Our target is an aldo/keto reductase from Pseudomonadota, or possibly one domain of it. The site is a mostly helical surface, where tryptophans, a tyrosine and a methionine lie among polar residues and neighbouring loops.

Here is the target: SNHTPSQLAMLHRRLPLVTNQIELSPLQMGALGDGTLDQCTDLGLRPMIWSPLGGGRLFTSDDEQARRVREVLQALATQHGVSVATVAYAWILRHPSRPLPIAGSSRVEAMREAVAALDLRLAAEDWYRVWQASMGHEVA

And here is the starting binder, a nanobody: QVQLQESGGGLVQPGGSLRLSCAASGSISGIKAMGWYRQPPGKQREWVATIFKGGWKLYADSVKGRFAISRDNAKNTVYLQMNDLKPEDTAVYYCNAPYPGSESWGQGTQVTVSS

Predicted structure:
Amino acid sequence: SNHTPSQLAMLHRRLPLVTNQIELSPLQMGALGDGTLDQCTDLGLRPMIWSPLGGGRLFTSDDEQARRVREVLQALATQHGVSVATVAYAWILRHPSRPLPIAGSSRVEAMREAVAALDLRLAAEDWYRVWQASMGHEVA
Amino acid sequence: QVQLQESGGGLVQPGGSLRLSCAASGSISGIKAMGWYRQPPGKQREWVATIFKGGWKLYADSVKGRFAISRDNAKNTVYLQMNDLKPEDTAVYYCNAPYPGSESWGQGTQVTVSS
Repeated sequence: SNHTPSQLAMLHRRLPLVTNQIELSPLQMGALGDGTLDQCTDLGLRPMIWSPLGGGRLFTSDDEQARRVREVLQALATQHGVSVATVAYAWILRHPSRPLPIAGSSRVEAMREAVAALDLRLAAEDWYRVWQASMGHEVA
Repeated sequence: QVQLQESGGGLVQPGGSLRLSCAASGSISGIKAMGWYRQPPGKQREWVATIFKGGWKLYADSVKGRFAISRDNAKNTVYLQMNDLKPEDTAVYYCNAPYPGSESWGQGTQVTVSS
């Protein structure tokens, strides 16, 4: 719902400070479960997503979570003819809170990858596959 | 350890409805989502629906619009309301609770849609 400036001020004083700057990526998913995305929706704020690519960990990290997630993202990227970064952005955009990922890469292609994600709607099963890979288990 | 107990399965005619329940107990503070899978006769287990701790709900395309997942946080219970049931919905339905590095499964409840 929409909130007026006075409604936001009153809610702010009675609740923990609301921020619309939220960390979310296929490698850092706490925001999916802690209520902050829903709170943004209730307050009429769009979440601004920091580190949507895990600060580069999505591409460079050797840890098990990153490798599992990258494998799934790569398969989807190949299927759709786009980059892994585009799939990661599309994964974030799939959430109903209408999040705005902040492309922090110095690469010239970063904006093009984010824009391409606007045209990619991941199937629910594919979104779930990325999430499941991040959690550390495979579909039974 | 997290224990999951399903209930609500049964025999129903096509077009009918059933409501499945899954109660979670044990070390439940780490649960980030709960959901349902099903295993049709002779087929692999397939994902059906998930409700995330933040309240977001996600459904497989085959059940979207007919099934509704919900949660009662006070009872640590997730429900699956299944409407307009079809013979292809016949399966053992399993409750699932994933958490970092692991997951818990219920024992399953049989749903049979037959005329």

Numbering runs sequentially along each chain, with no antibody scheme. Every structure and every change in binding described here is computed, not measured.

At the start, the binder's CDR1 loop touches the target's Trp131 and Met135, its CDR2 gathers around the target's Trp127, and its CDR3 reaches along to the target's His137. Framework residues Tyr37 and Trp47 meet the target's Tyr128. Each design is made from the best so far, which we call the incumbent.

We begin in CDR2 by changing leucine 58 to glutamate. The leucine rests against the target's Ala124 and Trp127. What follows for predicted binding is a severe impairment. The variant cannot be placed reliably on the target, plausibly because a charged group is costly to bury on a nonpolar patch.

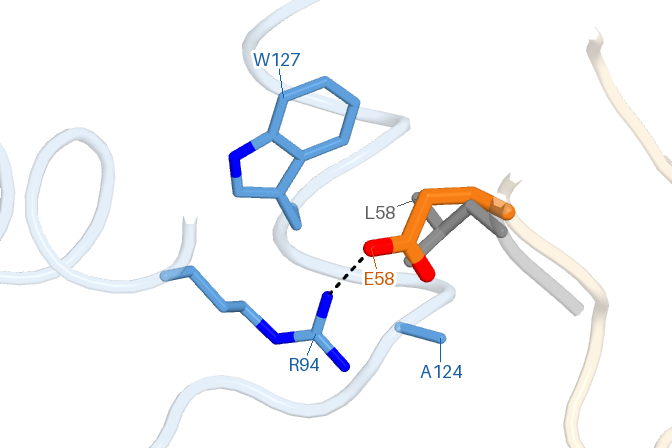
Leucine 58 to glutamate, with the old side chain in gray, the new one in orange, and the target's Arg94, Ala124 and Trp127 in blue. Throughout, dashed lines are the polar contacts of just the one model drawn; the discussion ignores those that don't recur across predictions.

In the same loop, take phenylalanine 52 to proline. The phenyl ring lies against the target's Trp127 and Trp131. This variant is expected to lose a great deal of affinity. No dependable binding geometry emerges. Proline probably cannot reach as far across the tryptophans, and it also constrains the loop's backbone.

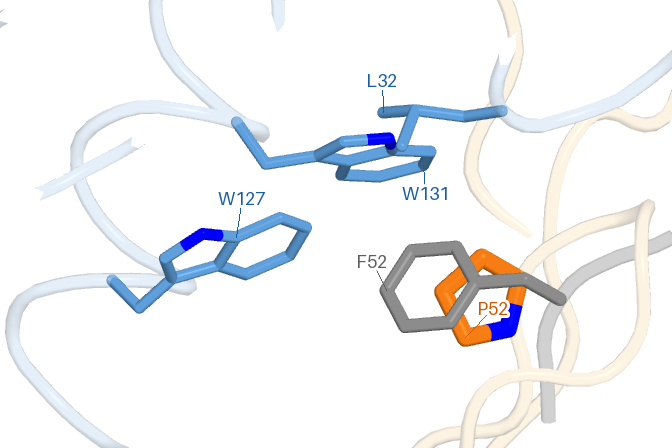
Phenylalanine 52 to proline, beside the target's Leu32, Trp127 and Trp131.

Now two edits in CDR1: lysine 32 to alanine and methionine 34 to isoleucine. The lysine touches the target's Met135, while the methionine has no lasting contact with the target. This variant gains substantially in predicted affinity and becomes the incumbent, carrying both edits forward.

Neither new residue settles against the target. Elsewhere, the binder's Tyr37 meets the target's His137, and its Arg45 hydrogen bonds to the backbone of the target's Val139, while hydrogen bonds to the target's Gln132 and Met135 disappear. The benefit may be indirect, through how the loop sits, and we cannot assign it to either edit alone.

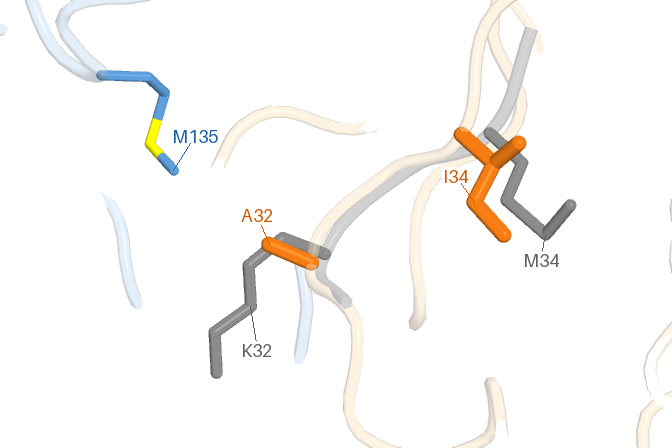
Lysine 32 to alanine and methionine 34 to isoleucine, with the target's Met135.

Next we pair alanine 33 to proline, in CDR1, with phenylalanine 52 to serine. Both old residues touch the target's Trp131, and the phenylalanine also touches Trp127. Once these edits are made, the binder is predicted to grip far more loosely than the incumbent does. Its placement becomes uncertain. A small polar serine could leave the tryptophans uncovered, although the proline may share the blame.

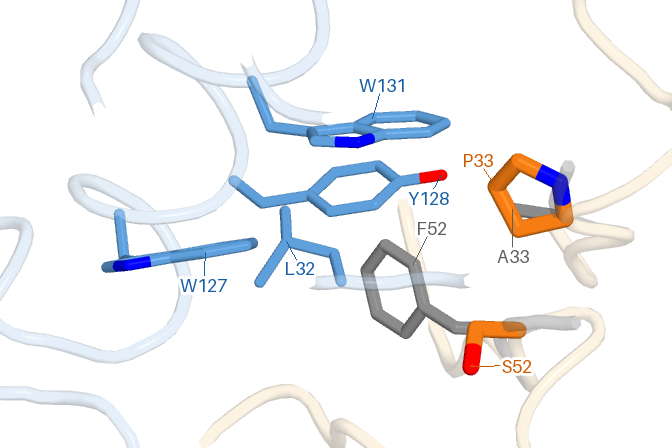
Alanine 33 to proline and phenylalanine 52 to serine, overlaid on the earlier pose near the target's Trp127, Tyr128 and Trp131.

Consider phenylalanine 52 to tyrosine together with leucine 58 to methionine. In the incumbent, the phenylalanine spans the target's Trp127 and Trp131, and the leucine meets Ala124, Trp127 and Tyr128 of the target. The computed verdict on affinity is a steep decline. We have no trustworthy complex to inspect. The added hydroxyl or the longer, more flexible methionine might fit poorly, but this design does not separate them.

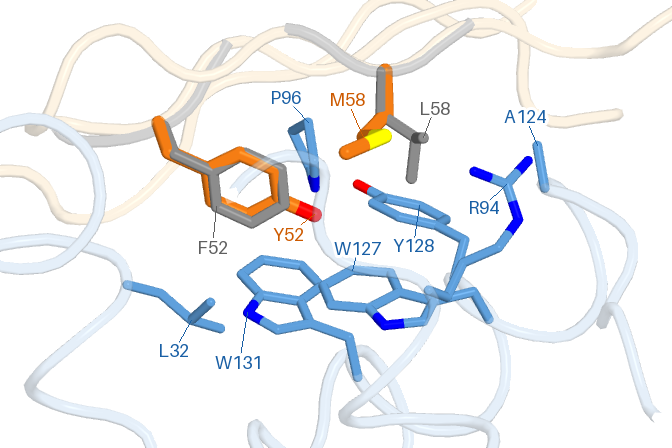
Phenylalanine 52 to tyrosine and leucine 58 to methionine, overlaid on the earlier pose near the target's Ala124, Trp127, Tyr128 and Trp131.

We move to CDR3 for proline 98 to tyrosine. The proline sits against the target's Trp131 and His137. For this variant, the modelled strength of binding shrinks. The tyrosine keeps both partners, adds the target's Met135 and hydrogen bonds to its Gln132, while the binder's Arg45 lets go of the target's Val139. Making room for the large ring may cost more than its new contacts return.

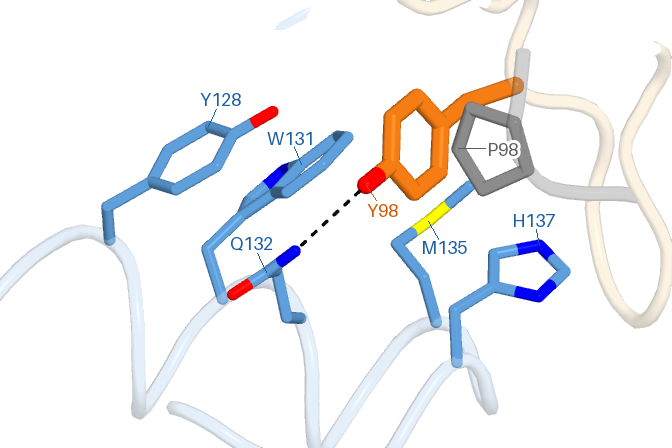
Proline 98 to tyrosine, among the target's Trp131, Gln132, Met135 and His137.

Back in CDR2, we change lysine 53 to arginine. The lysine only grazes the target's Gly33. The prediction is essentially no net effect on binding, so the lysine stays. Arginine rests on that glycine and hydrogen bonds to its backbone, but such a bond may do little more than replace one with water.

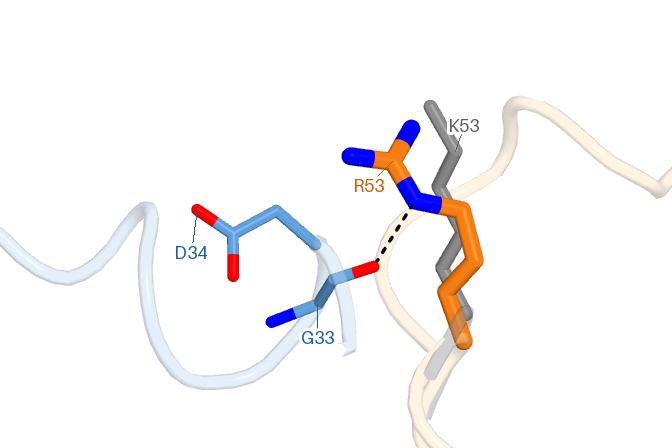
Lysine 53 to arginine, next to the target's Gly33 and Asp34.

Now take proline 98 to valine, again replacing the ring that touches the target's Trp131 and His137. This variant is expected to lose much of its affinity. Valine contacts the target's Trp131 and Met135 but not His137, and the binder's framework loses contacts with the target's Val139. Since valine fares worse than the larger tyrosine, size cannot be the whole story. Branching right beside the backbone may be awkward here.

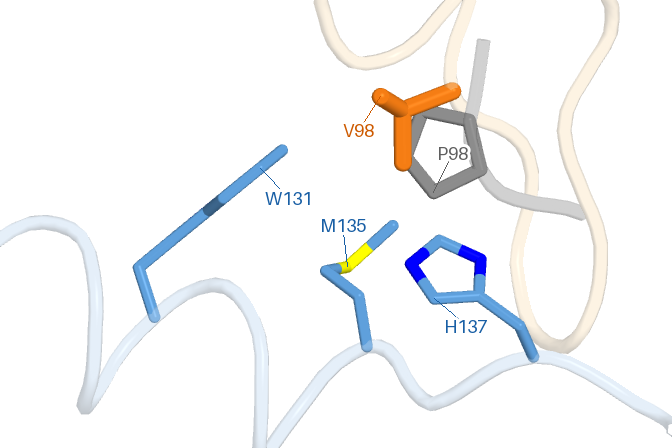
Proline 98 to valine, with the target's Trp131, Met135 and His137.

The next design has phenylalanine 52 to methionine, replacing the ring that lies on the target's Trp127 and Trp131. This variant roughly keeps its predicted affinity, and the incumbent stands. Methionine holds on to Trp131 alone, while the binder's Trp56 picks up the target's Arg94. Apparently a sizeable, adaptable nonpolar chain can stand in for the aromatic ring.

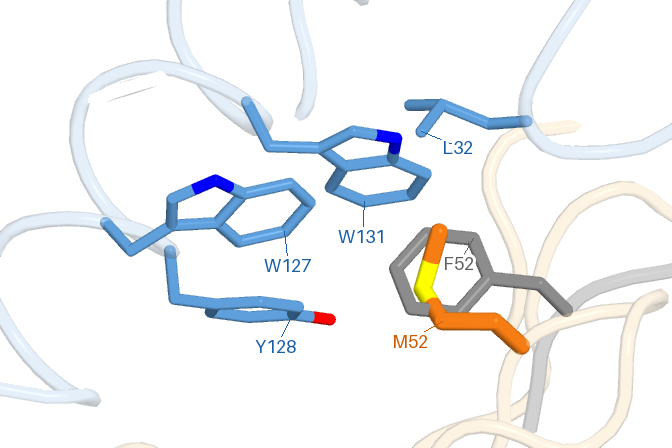
Phenylalanine 52 to methionine, beside the target's Trp127, Tyr128 and Trp131.

We then combine phenylalanine 52 to proline with leucine 58 to isoleucine. Between them, the old residues cover the target's Ala124, Trp127, Tyr128 and Trp131. With these edits made, the modelled grip is much looser than the incumbent's, and no convincing bound arrangement appears. The same proline was very damaging alone in the starting binder, so we learn little about isoleucine.

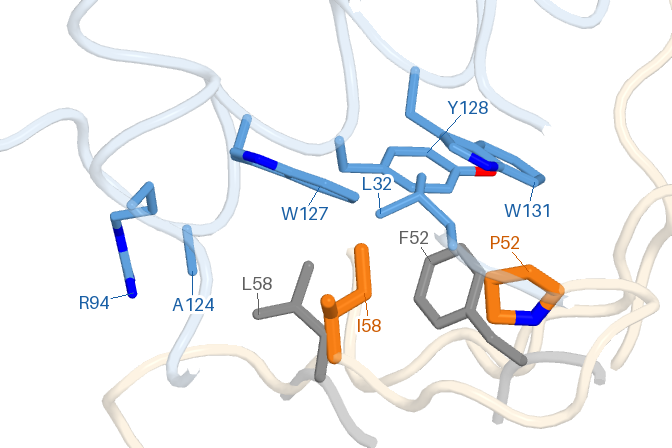
Phenylalanine 52 to proline and leucine 58 to isoleucine, with the target's Ala124, Trp127, Tyr128 and Trp131.

Staying in CDR2, we have tryptophan 56 to methionine. The tryptophan leans on the target's His95, Pro96 and Trp127. Predicted affinity shows a sharp decline from the incumbent. Methionine keeps Pro96 and Trp127 but misses His95, and the binder's Tyr37 and Arg45 lose contacts too. The broad, flat indole probably bridges the target's loop and helix in a way a thin chain cannot.

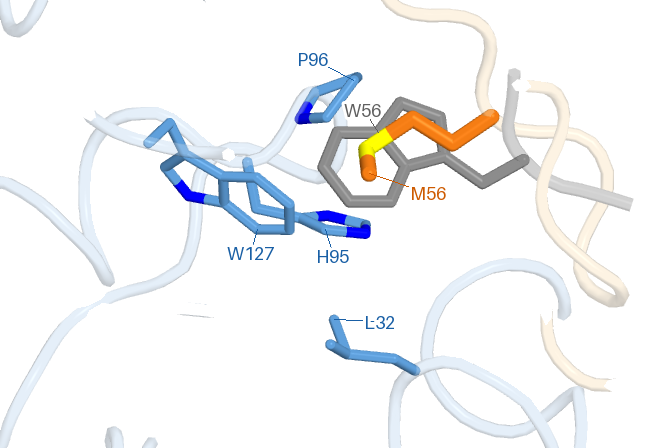
Tryptophan 56 to methionine, near the target's His95, Pro96 and Trp127.

Now phenylalanine 52 to tyrosine comes with proline 98 to isoleucine. Both old residues touch the target's Trp131, with the phenylalanine also on its Trp127 and the proline on its His137. The computed strength of binding shrinks greatly, and the binder's position is left unresolved. Either edit is suspect: this tyrosine has appeared in another poor pair, and isoleucine branches just as valine does.

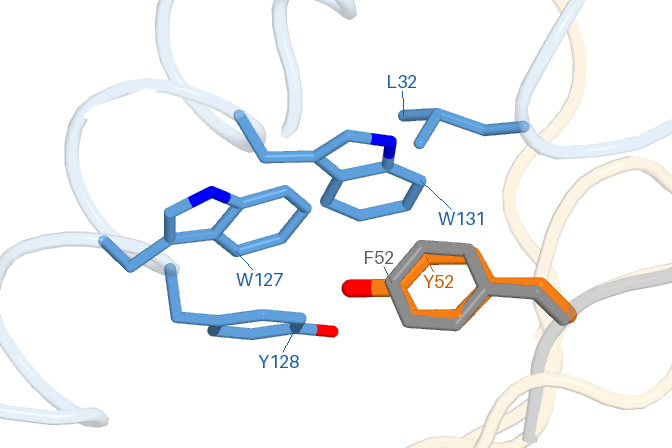
Phenylalanine 52 to tyrosine, overlaid on the earlier pose beside the target's Trp127, Tyr128 and Trp131.

Next we change proline 98 to alanine, at the same spot against the target's Trp131 and His137. What follows for predicted binding is an enhancement, and this design becomes the incumbent. Alanine touches only Trp131, but the binder's backbone now hydrogen bonds from Tyr99 to the target's His137 and from Gly101 to the backbone of the target's Met135.

A small, unbranched residue may let CDR3 settle more comfortably. Notice that the binder's Arg45 loses its bond to the target's Val139 here too, so that loss alone cannot explain the tyrosine and valine results.

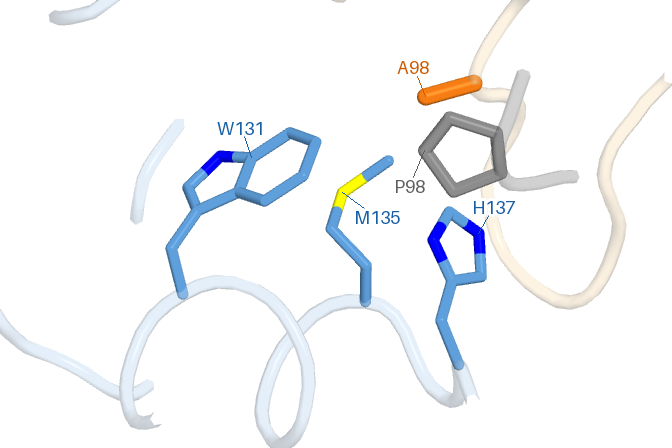
Proline 98 to alanine, with the target's Trp131, Met135 and His137.

In CDR2 again, take glycine 54 to methionine. The glycine just brushes the target's Leu32, Gly33 and Asp38. This variant is expected to gain affinity, and it takes over as the incumbent. Methionine lies along the target's Gly33, Gly35 and Asp38, and the binder's Lys53 gains a hydrogen bond to the backbone of that Gly33. The side chain likely covers surface that glycine left open.

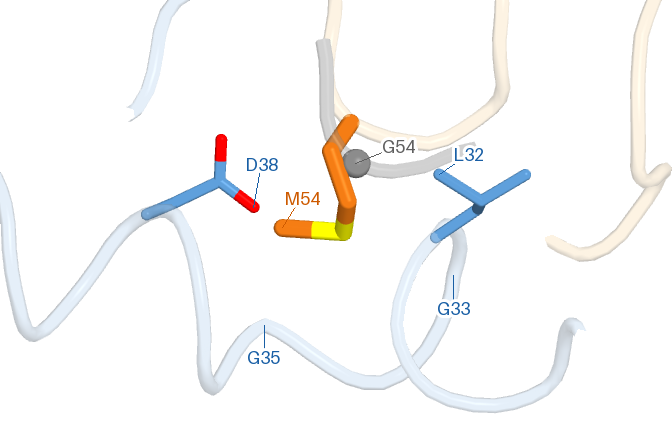
Glycine 54 to methionine, alongside the target's Leu32, Gly33, Gly35 and Asp38.

Another design joins leucine 58 to tyrosine with tyrosine 99 to tryptophan, in CDR3. The leucine meets the target's Ala124, Trp127 and Tyr128, and the binder's Tyr99 bonds through its backbone to the target's His137. This variant loses heavily in predicted affinity, and we get no reliable picture of its contacts. A ring may overfill the leucine's place, or the tryptophan may disturb CDR3.

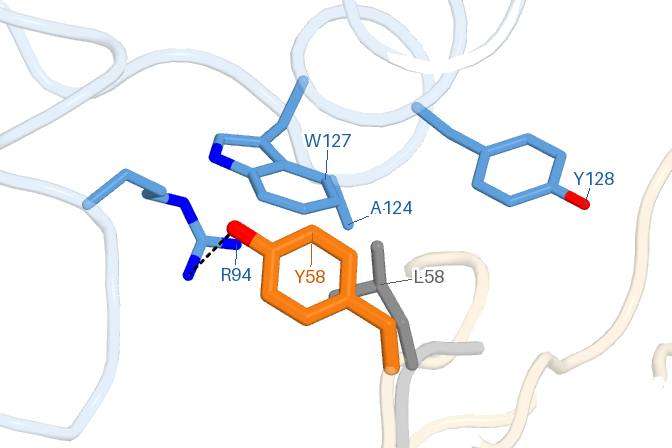
Leucine 58 to tyrosine, near the target's Arg94, Ala124, Trp127 and Tyr128.

Further along CDR3 comes glutamate 103 to glycine. The glutamate rests against the target's His137. Once this edit is made, the binder is predicted to hold far more loosely than the incumbent does. Glycine merely skims the target's Glu138, and the binder's Lys53 and Gly101 lose their hydrogen bonds to the target. Removing the side chain probably both uncovers the histidine and loosens the loop.

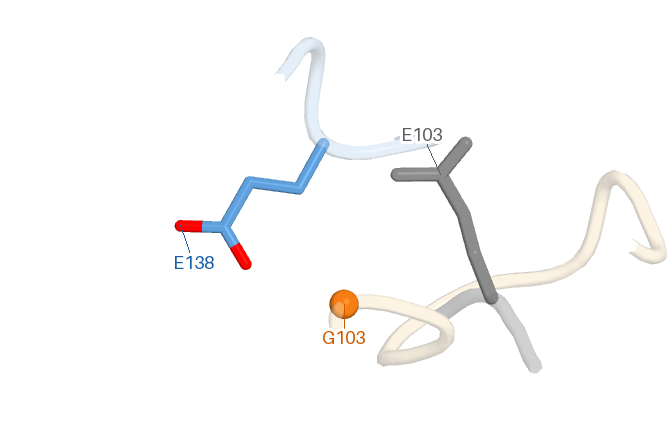
Glutamate 103 to glycine, with the old binder overlaid on the new pose beside the target's Glu138.

The best design overall therefore carries lysine 32 to alanine, methionine 34 to isoleucine, glycine 54 to methionine and proline 98 to alanine. It is predicted to bind far better than the start, with a confidently modelled interface.

Its sequence is: QVQLQESGGGLVQPGGSLRLSCAASGSISGIAAIGWYRQPPGKQREWVATIFKMGWKLYADSVKGRFAISRDNAKNTVYLQMNDLKPEDTAVYYCNAAYPGSESWGQGTQVTVSS

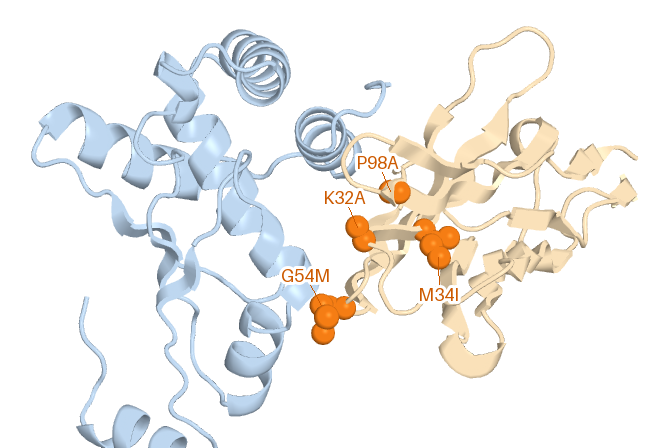
The whole final complex, with the target in pale blue, the binder in pale orange and the side chains that differ from the start as orange spheres.

So what does this target want? The predictions favor nonpolar cover over its Trp127, Tyr128 and Trp131. On the binder, that means tryptophan at 56, leucine at 58, and phenylalanine or methionine at 52, with methionine at 54 extending the interface toward the target's Asp38. The binder's Tyr37, Trp47 and Thr50 surround the target's Tyr128, though no edit tests them.

In CDR3, the predictions favor a small alanine at 98, glutamate kept at 103, and a backbone able to hydrogen bond to the target's Met135 and His137. In CDR1, they favor Ala32 and Ile34, tested only as a pair. They count against a negative charge at 58, proline at 52, a thinner side chain at 56, bulk or branching at 98, and glycine at 103. Serine and tyrosine at 52 also look unpromising, although we have seen them only in the company of other edits.